A minibinder against a 4Fe-4S single cluster protein from Azospirillum

The starting design is a 92-residue minibinder that rests one helix and one strand against a largely helical face of its target, a 4Fe-4S single cluster protein from Azospirillum. All structures and outcomes described here come from computation, and none has been measured in an experiment.

Target sequence: MYALSNSVVPSPFDNEKEAILAWEQGKEVVTNRPVLLSIESTSVCNLRCVMCPHAIGAVHRPKHMDQEIAGKLENFLKSAKNVQLHGIGEPLLSPAFWQFLSAIRDNHQAHIEVNSNAVLLTDSAIEKILDSNLSTINISLDACSREMYKKIRGESFEKVAKNIQRLCDKRNERKNSKLKVWLNMTIMKENYKEIVHFVHFAKAVGADHTHFNDLNDFDAEALASWMVTRGDFTFRYAEQMIGDIIEDVTKSLQEAKSHAEILKIGFSISGNKKLHLE

Starting design: MKRIRIEGPGASAELDEDSVVFTANMPREEFGEVLEEVYRLTRDINIEMGAGFMIGEVRLEEDRIEVEFVFEDPEAAERFADALREVLKRRR

Computed backbone of the complex, before any changes:
């Protein structure tokens, strides 16, 4: 009788080995579990960021993942090597997110990450995150000034900045925490002049890394109609894309990389083919 | 409104209301250590007083860096400037 490896939850390493063997053998039907798992636990968000589909009503019927579905996914989380616990919603709002974080507490073989706006980082949320085996929290911040943050994300910059700092400070108190805190800026015409300031702010609050990307490419008709008004600020997606100022943005990113090296803080970029540093 | 200037060997700070401008005039290889200490103090003030801050102007030149800190309230800026006095003393 062939072994019933699927009836026992394999370790992440054993599951990865099985997946590699199946790929090398050209199998069309595999017995391994998913090695990379990306889970959107909710499509509900507490923000209406100008570049997010939430702001234009494009998120269809936001909801939290059903508890029964979450329960079925827990065993897959235990065998994955890479776990991403984010999507279009804010994970900190999701009961299933906290359930998954608890379920993977003992998975020491995986890289586990989440994207969050960090507005809901209460003391209780911070303790649950630090008690977990989370590897990285990527904080979508996009600004480091009061006015710019309010324009883009519609919340108090001071509030989110204090939350980030408390997370970093409490992590450092634990000595044993492996958690990396990344701050992310989505670059647009409105905010690109803050790129260097963002690196300094990230160091100042105790973050480990700054990451920069540009706006997503969407269909041209969608971009042309994407407009969000906040106070006296009007965001037009197509007008905020950086293609026609790429030289100025690249100069700012090159300067920021130099500052990040001085400050000994992580620095990276991703995005479409327009962003390139040598 | 209180305006204070603090001087130390190779570094200075200037307080103006809710703003503190920190300037380091030293070899570039020394910036990392001094800025690490300065940024640790900003976190300490935020914890102590519950007052947020922002990074204002930043200028990097060959042997000079200038960083502006803008605090939520003037008391936090003053407390930060006082803490910087100790940093600047130790560089003697």
């Amino acid at each position: 009788m062939y072994a019933l490896s699927n009836s026992v939850v394999p370790s992440p390493f054993d599951n990865e080995k099985e997946a590699i063997l199946a790929w090398e053998q050209g199998k069309e039907v595999v017995t391994n579990r998913p090695v990379l798992l990306s889970i959107e636990s909710t499509s509900v968000c507490n923000l209406r960021c100008v570049m997010c589909p939430h702001a234009i009503g494009a998120v269809h019927r936001p909801k939290h993942m059903d508890q029964e579905i979450a329960g079925k996914l827990e065993n897959f989380l235990k065998s994955a090597k890479n776990v991403q616990l984010h999507g279009i919603g804010e994970p900190l709002l999701s009961p299933a997110f906290w359930q998954f974080l608890s379920a993977i507490r003992d998975n020491h073989q995986a890289h586990i990450e989440v994207n969050s706006n960090a507005v809901l980082l209460t003391d209780s949320a911070i303790e649950k995150i630090l008690d977990s085996n989370l590897s990285t929290i990527n904080i979508s911040l996009d600004a480091c000034s009061r006015e710019m943050y309010k324009k883009i994300r519609g919340e108090s910059f001071e509030k989110v900045a204090k939350n980030i700092q408390r997370l970093c400070d409490k992590r450092n108190e634990r000595k044993n925490s492996k958690l990396k805190v990344w701050l992310n800026m989505t670059i647009m015409k409105e905010n690109y002049k803050e790129i260097v300031h963002f690196v300094h702010f990230a160091k100042a609050v105790g973050a480990d890394h700054t990451h920069f990307n540009d706006l997503n490419d969407f269909d041209a008709e969608a971009l042309a109609s994407w407009m969000v008004t906040r106070g006296d600020f009007t965001f037009r997606y197509a007008e905020q894309m950086i293609g026609d100022i790429i030289e100025d943005v690249t100069k700012s990113l090159q300067e920021a990389k130099s500052h990040a090296e001085i400050l000994k803080i992580g620095f990276s970029i991703s995005g479409n083919k327009k962003l390139h540093l040598e | 409104m209180k305006r204070i200037r603090i001087e130390g060997p190779g570094a200075s700070a200037e307080l103006d209301e809710d703003s503190v401008v920190f300037t380091a005039n030293m070899p570039r290889e020394e910036f990392g250590e001094v800025l690490e200490e300065v940024y640790r103090l900003t976190r300490d003030i935020n914890i102590e007083m519950g007052a947020g801050f922002m990074i204002g102007e930043v200028r990097l030149e060959e042997d000079r860096i200038e960083v502006e800190f803008v605090f939520e309230d003037p008391e936090a800026a003053e407390r930060f400037a006082d803490a910087l006095r100790e940093v600047l003393k130790r560089r003697r």

Residues numbered up to 92 belong to the binder, and those with higher numbers belong to the target. From helix 1 of the binder, R28, F31 and L35 lie against the target's I262 and L263, E36 pairs with K203, Y39 hydrogen-bonds to H200, and R43 reaches the backbone of K203 and A204. Strand 4 lays F53, I55, V58 and L60 across the target helices bearing H200 and I262, while M54 rests by R146. From the binder's loops, G50 and E72 meet K162. Each step alters the best design so far, called the baseline, and is compared with it.

Step 1. Computed against the baseline, F53Y with L60T is strongly negative for binding. On strand 4, F53 lies against the target's F201 and A204, whereas Y53 meets Q165. T60 touches H200 instead of H259 and I262. The pose shifts, and F31 and L35 lose their hold on I262 and L263. Both replacements add a hydroxyl to a nonpolar side chain, which may disturb the fit, but their effects are not separated here. The baseline stays.

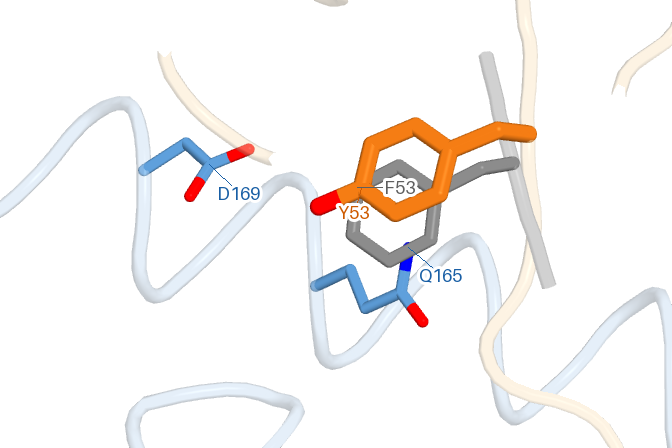
F53Y near the target's Q165 and D169, with the old binder laid onto the new pose, the old side chain gray, the new one orange and target residues blue. In every panel, a dashed line is a polar contact in that particular model; a bond that most other predictions lack is treated as absent in the text.

Step 2. Carrying I55Y, the binder is predicted to attach less firmly. The tyrosine keeps the isoleucine's contacts with H200 and F201 and adds a hydrogen bond to the backbone of H200. However, R43 loses its bonds to the backbone of K203 and A204. The larger ring may gain its own bond at the expense of the neighboring helix's fit. It is not kept.

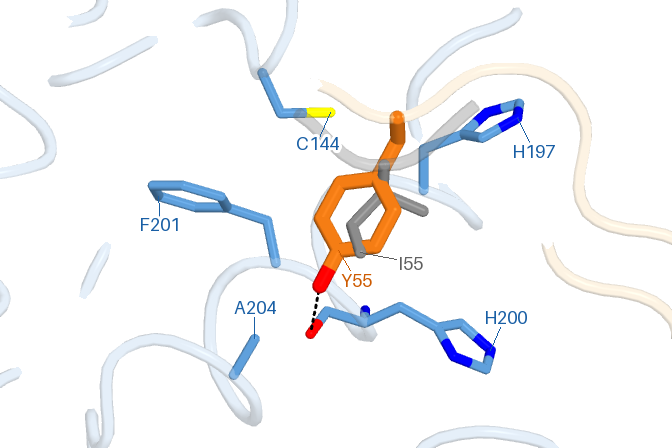
I55Y with the target's H197, H200, F201 and A204.

Step 3. With F53Y alone, the variant is modelled as a worse binder than the baseline. Y53 still touches A204 but leaves F201. R43 gains a salt bridge to D169 while losing its bond to the K203 backbone, and Y39 leaves L263. This nonpolar patch appears to accommodate a hydroxyl poorly. The loss is smaller than in step 1, suggesting that L60T adds to the harm there. F53 stays.

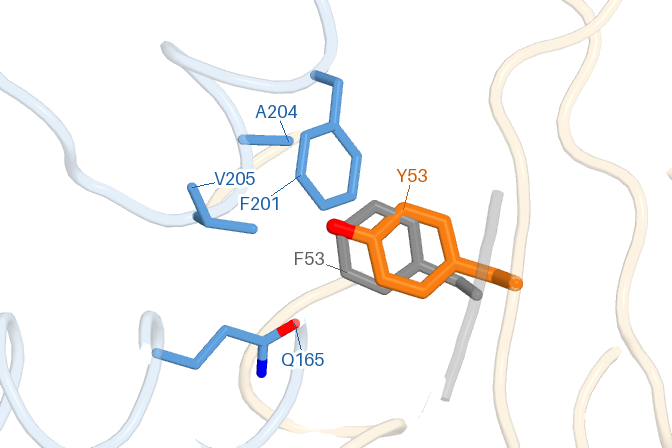
F53Y with the target's Q165, F201, A204 and V205.

Step 4. Predicted binding by the G50D variant surpasses that of the baseline. This loop position makes the same backbone hydrogen bond to K162 before and after, while N46 ceases to lie against Q165. A carboxylate near a lysine could be favorable, and replacing glycine could restrain the loop, but no new salt bridge appears and the contacts do not explain the gain. D50 enters the baseline.

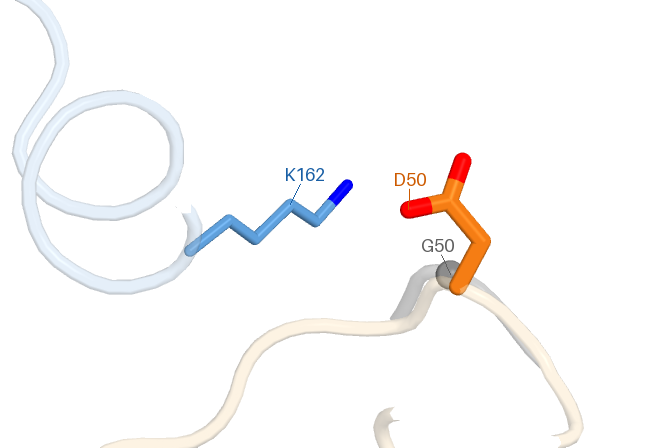
G50D beside the target's K162.

Step 5. Grafting F53V and I55V onto the baseline greatly loosens its computed grip. Where F53 covers F201, A204 and V205, valine only grazes F201, and V55 keeps H200 but loses F201. R43 also gives up its backbone bonds, and L60 leaves I262. Both side chains remain hydrophobic, so the likely fault is their reduced reach toward F201. Neither is retained.

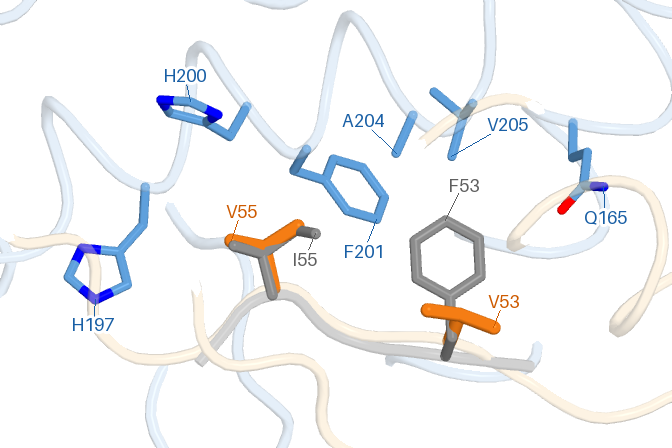
F53V and I55V with the target's H200, F201, A204 and V205.

Step 6. With V58T and V67K, the predicted affinity is lower than the baseline's. T58 keeps H200 but loses the valine's contact with V196. On strand 5, V67 only brushes H200, and lysine finds no lasting partner. The backbone bond from G56 to H197 disappears, as do the contacts of R28 with I262 and M54 with S145. Added polarity may unsettle this region, although neither replacement can be blamed alone. Both are dropped.

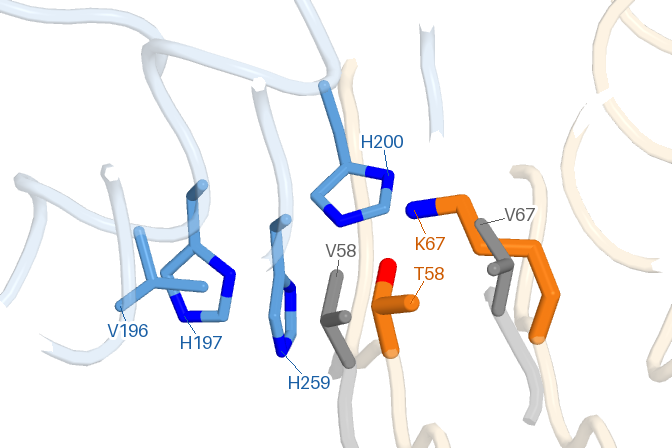
V58T and V67K with the target's V196, H197, H200 and H259.

Step 7. Computed against the baseline, V58Q is strongly negative for binding. Glutamine keeps the contacts with V196 and H200, adds H197 and hydrogen-bonds to the backbone of V196. These additions do not account for the result. One inference, consistent with step 6, is that a polar group sheds water here at a cost that its new contacts cannot repay. V58 stays.

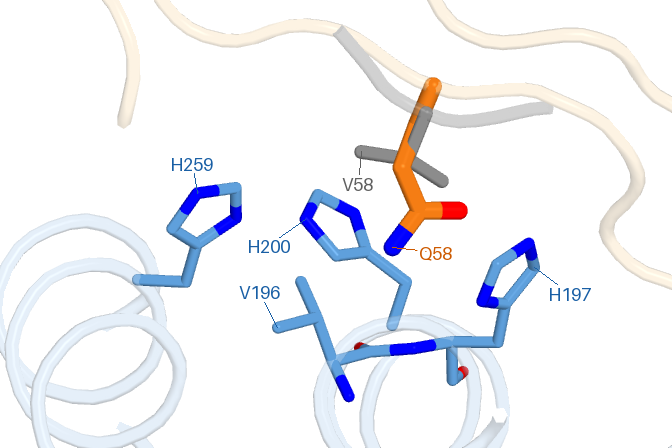
V58Q with the target's V196, H197, H200 and H259.

Step 8. Carrying L35V and E72Q, the binder is expected to attach less firmly. On helix 1, V35 still touches L263. In the loop, Q72 stays against E158 but, being neutral, loses the salt bridge to K162. That is the visible change, though valine's shorter reach and weaker preference for helices may also matter. The baseline is unchanged.

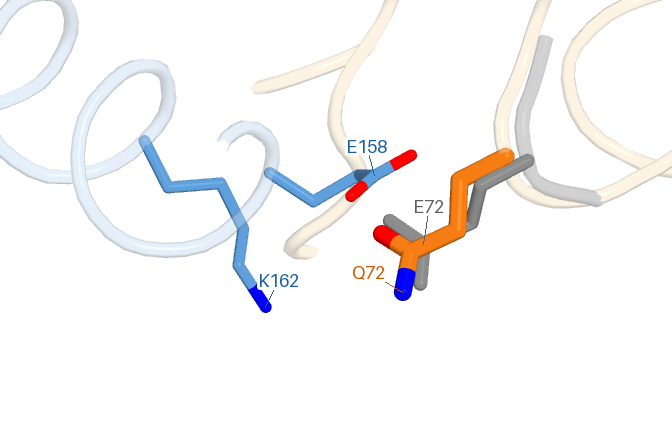
E72Q with the target's E158 and K162.

Step 9. With F53K and V58S, the variant is predicted to be a far worse binder than the baseline. The model cannot place it reliably, so no new contacts can be described. The replacements put a charge where phenylalanine covers F201, A204 and V205, and a small hydroxyl-bearing residue where valine meets V196 and H200. Strand 4 plausibly loses too much nonpolar surface. Both are discarded.

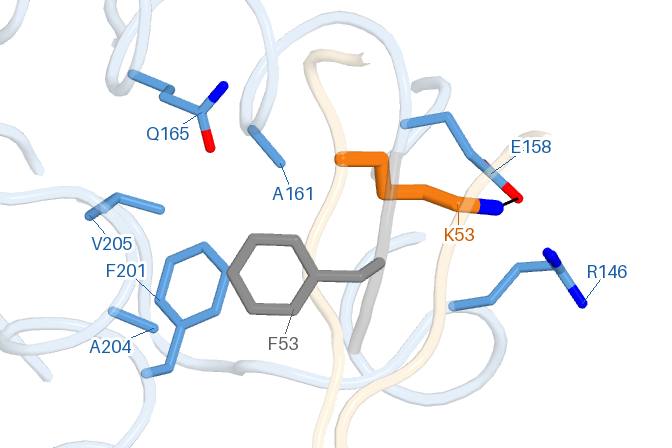
F53K with the target's Q165, F201, A204 and V205.

Step 10. Modelled binding by the variant with Y39N and F53H trails that of the baseline by a wide margin. Its placement is again uncertain. In the baseline, Y39 bonds to H200 and lies along K203 and A204, a span that asparagine is probably too short to cover. Histidine keeps a ring at position 53, but a smaller and more polar one. Neither goes forward.

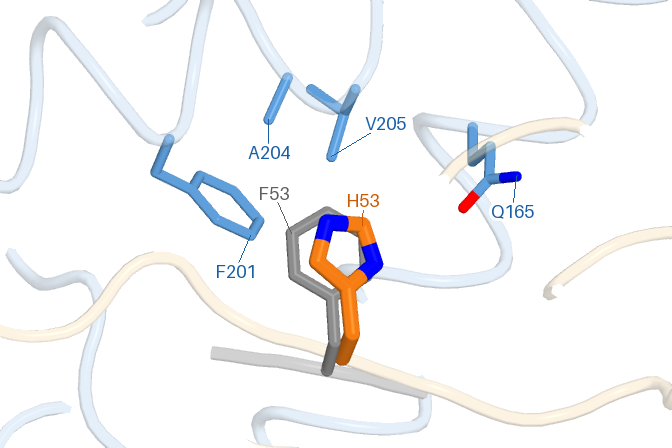
F53H with the target's F201, A204 and V205, the variant laid onto the earlier design's pose.

Step 11. Grafting D50N and D82E onto the baseline improves its predicted grip. N50 only skims K162, in place of the aspartate's backbone bond, and position 82 on helix 2 makes no stable target contact in either form. L60 trades I262 for H200, and R28 lets go of S258 and I262. The contacts leave the gain unexplained, but a negative charge at position 50 seems unnecessary. Both replacements join the baseline.

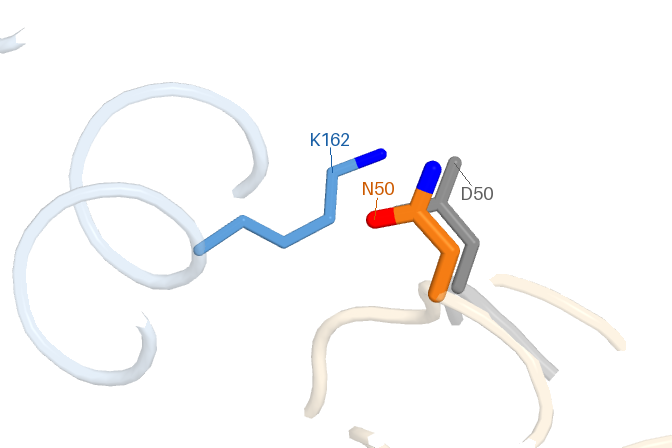
D50N beside the target's K162.

Step 12. With Y39T and I55E, the computed affinity is far lower than the baseline's. No dependable pose emerges. Threonine removes the ring that spans H200, K203, A204 and L263, together with its bonding hydroxyl, while glutamate brings a charge to the position lying against H200 and F201. Either could disrupt the middle of the interface. Y39 and I55 stay.

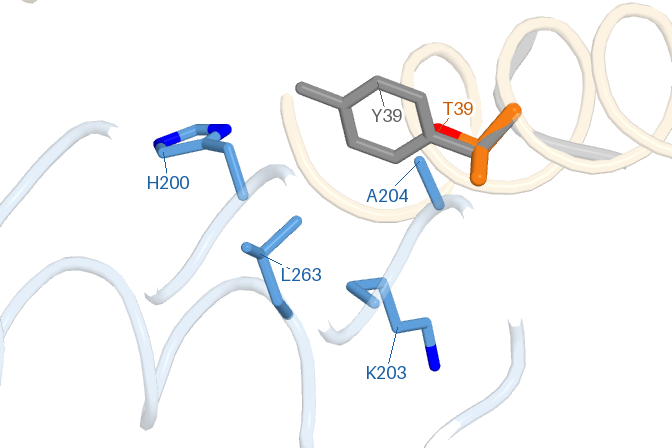
Y39T with the target's H200, K203, A204 and L263, the variant laid onto the earlier design's pose.

Step 13. Computed against the baseline, F31Y with E72A is strongly negative for binding. On helix 1, Y31 meets I262 more fully than F31 does, and R28 regains S258 and I262. Alanine, however, gives up both E158 and the salt bridge to K162. N46 also loses its bond to Q165, and L60 leaves H200. Emptying position 72 is a plausible cause, though harm from the tyrosine cannot be excluded. The pair is set aside.

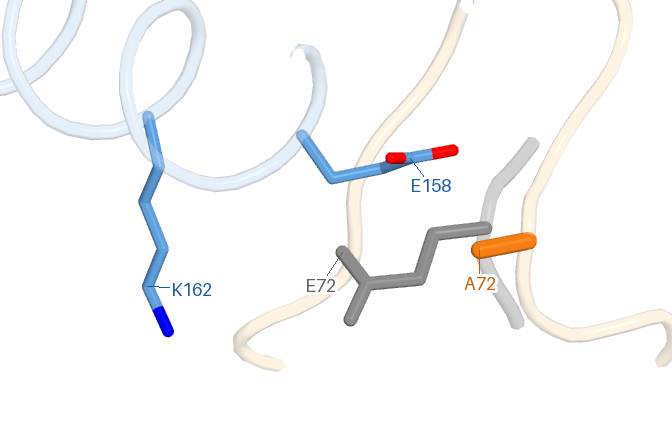
E72A with the target's E158 and K162.

Step 14. Carrying G32M and R43V, the binder is predicted to attach much less firmly. The model settles on no trustworthy arrangement. On helix 1, G32 passes close to I262, where methionine may be too bulky. R43 lies along A204 and V205 and bonds to the backbone of K203 and A204, bonds that a valine side chain cannot make. The baseline stands.

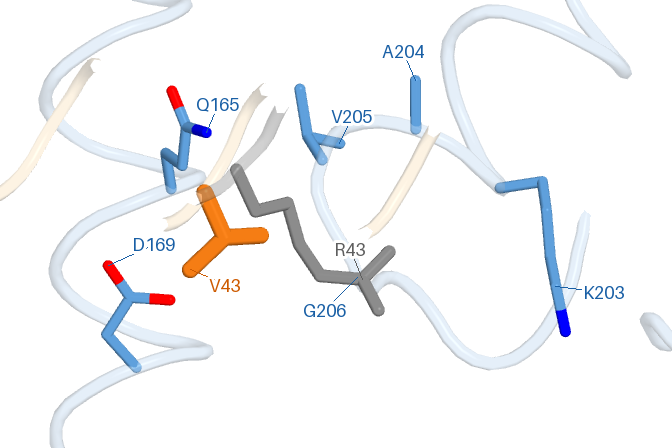
R43V with the target's K203, A204, V205 and G206.

Step 15. With G52A and M54E, the variant is modelled as a better binder than the baseline. In the loop, where glycine scarcely reaches K162, alanine rests against both E158 and K162. On strand 4, E54 preserves the methionine's contacts with S145, R146 and F157, and adds a salt bridge and a backbone hydrogen bond to R146. A51 and I47 also engage Q165, and R28 bonds to S258. The added methyl and the complementary charge may both contribute, and both are carried forward.

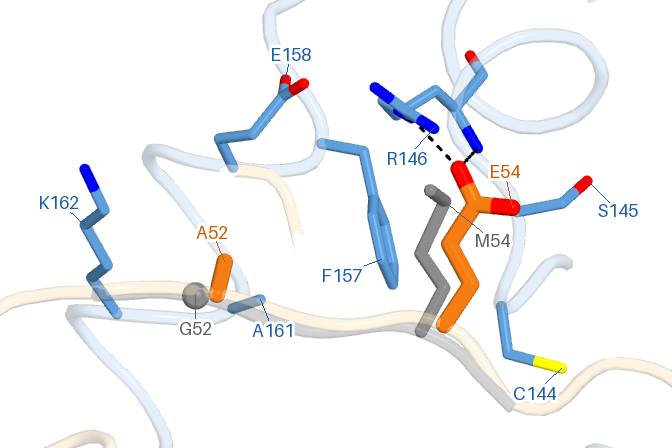
G52A and M54E with the target's S145, R146, F157, E158 and K162.

Step 16. Predicted binding by the variant with E54Q and E72W resembles that of the baseline. Q54 keeps S145 and the bond to the R146 backbone, but loses the salt bridge and its packing against R146 and F157. W72 gives up the K162 salt bridge, removes a negative charge close to E158, and spreads over R146, F157 and E158. R28 loses its bond to S258. The broad ring may offset the lost charge pairs, so neither pair appears indispensable. The baseline is retained.

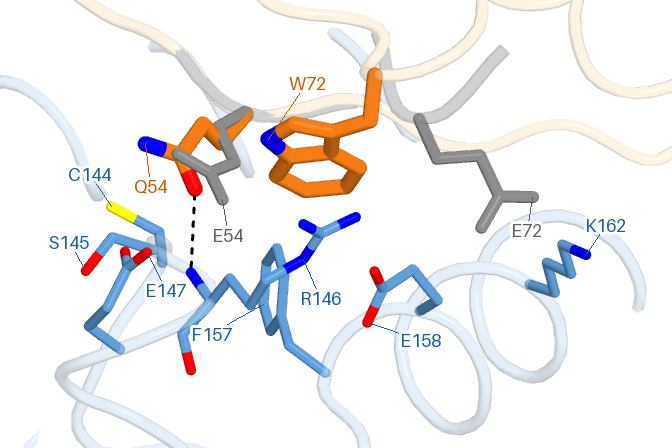
E54Q and E72W with the target's S145, R146, F157, E158 and K162.

The best design is that of step 15, which differs from the start by G50N, G52A, M54E and D82E. Its interface is modelled with confidence, and it is predicted to bind far better than the starting design.

Final design: MKRIRIEGPGASAELDEDSVVFTANMPREEFGEVLEEVYRLTRDINIEMNAAFEIGEVRLEEDRIEVEFVFEDPEAAERFAEALREVLKRRR

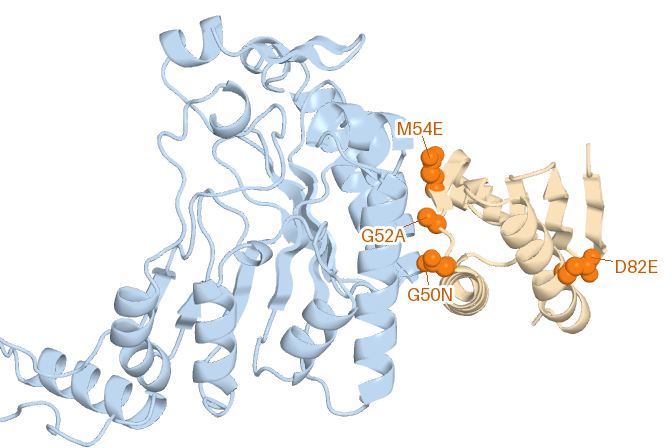
The whole final complex, with the target pale blue, the binder pale orange and the side chains that differ from the start as orange spheres.

For this target, the predictions favor a nonpolar strand laid over V196, H200, F201 and A204, with phenylalanine at binder position 53, isoleucine at 55, valine at 58 and leucine at 60. Even a single tyrosine at 53 or 55, or glutamine at 58, fares worse, in some cases despite a new hydrogen bond. On helix 1, they favor keeping Y39, whose ring and hydroxyl reach H200 and its neighbors, and R43, which bonds to the target backbone, although both are changed only alongside other residues.

The predicted gains lie outside that core. They come with aspartate or asparagine in place of glycine at 50, the latter accompanied by E82, and with alanine at 52 together with a glutamate at 54 facing the target's R146. Position 72 appears to need a substantial interaction, either a glutamate paired with K162 or, alongside Q54, a broad aromatic ring. The changes to avoid are shrinking the central side chains, putting polar or charged groups on the strand's nonpolar contacts, and removing an interaction at 72 without supplying another.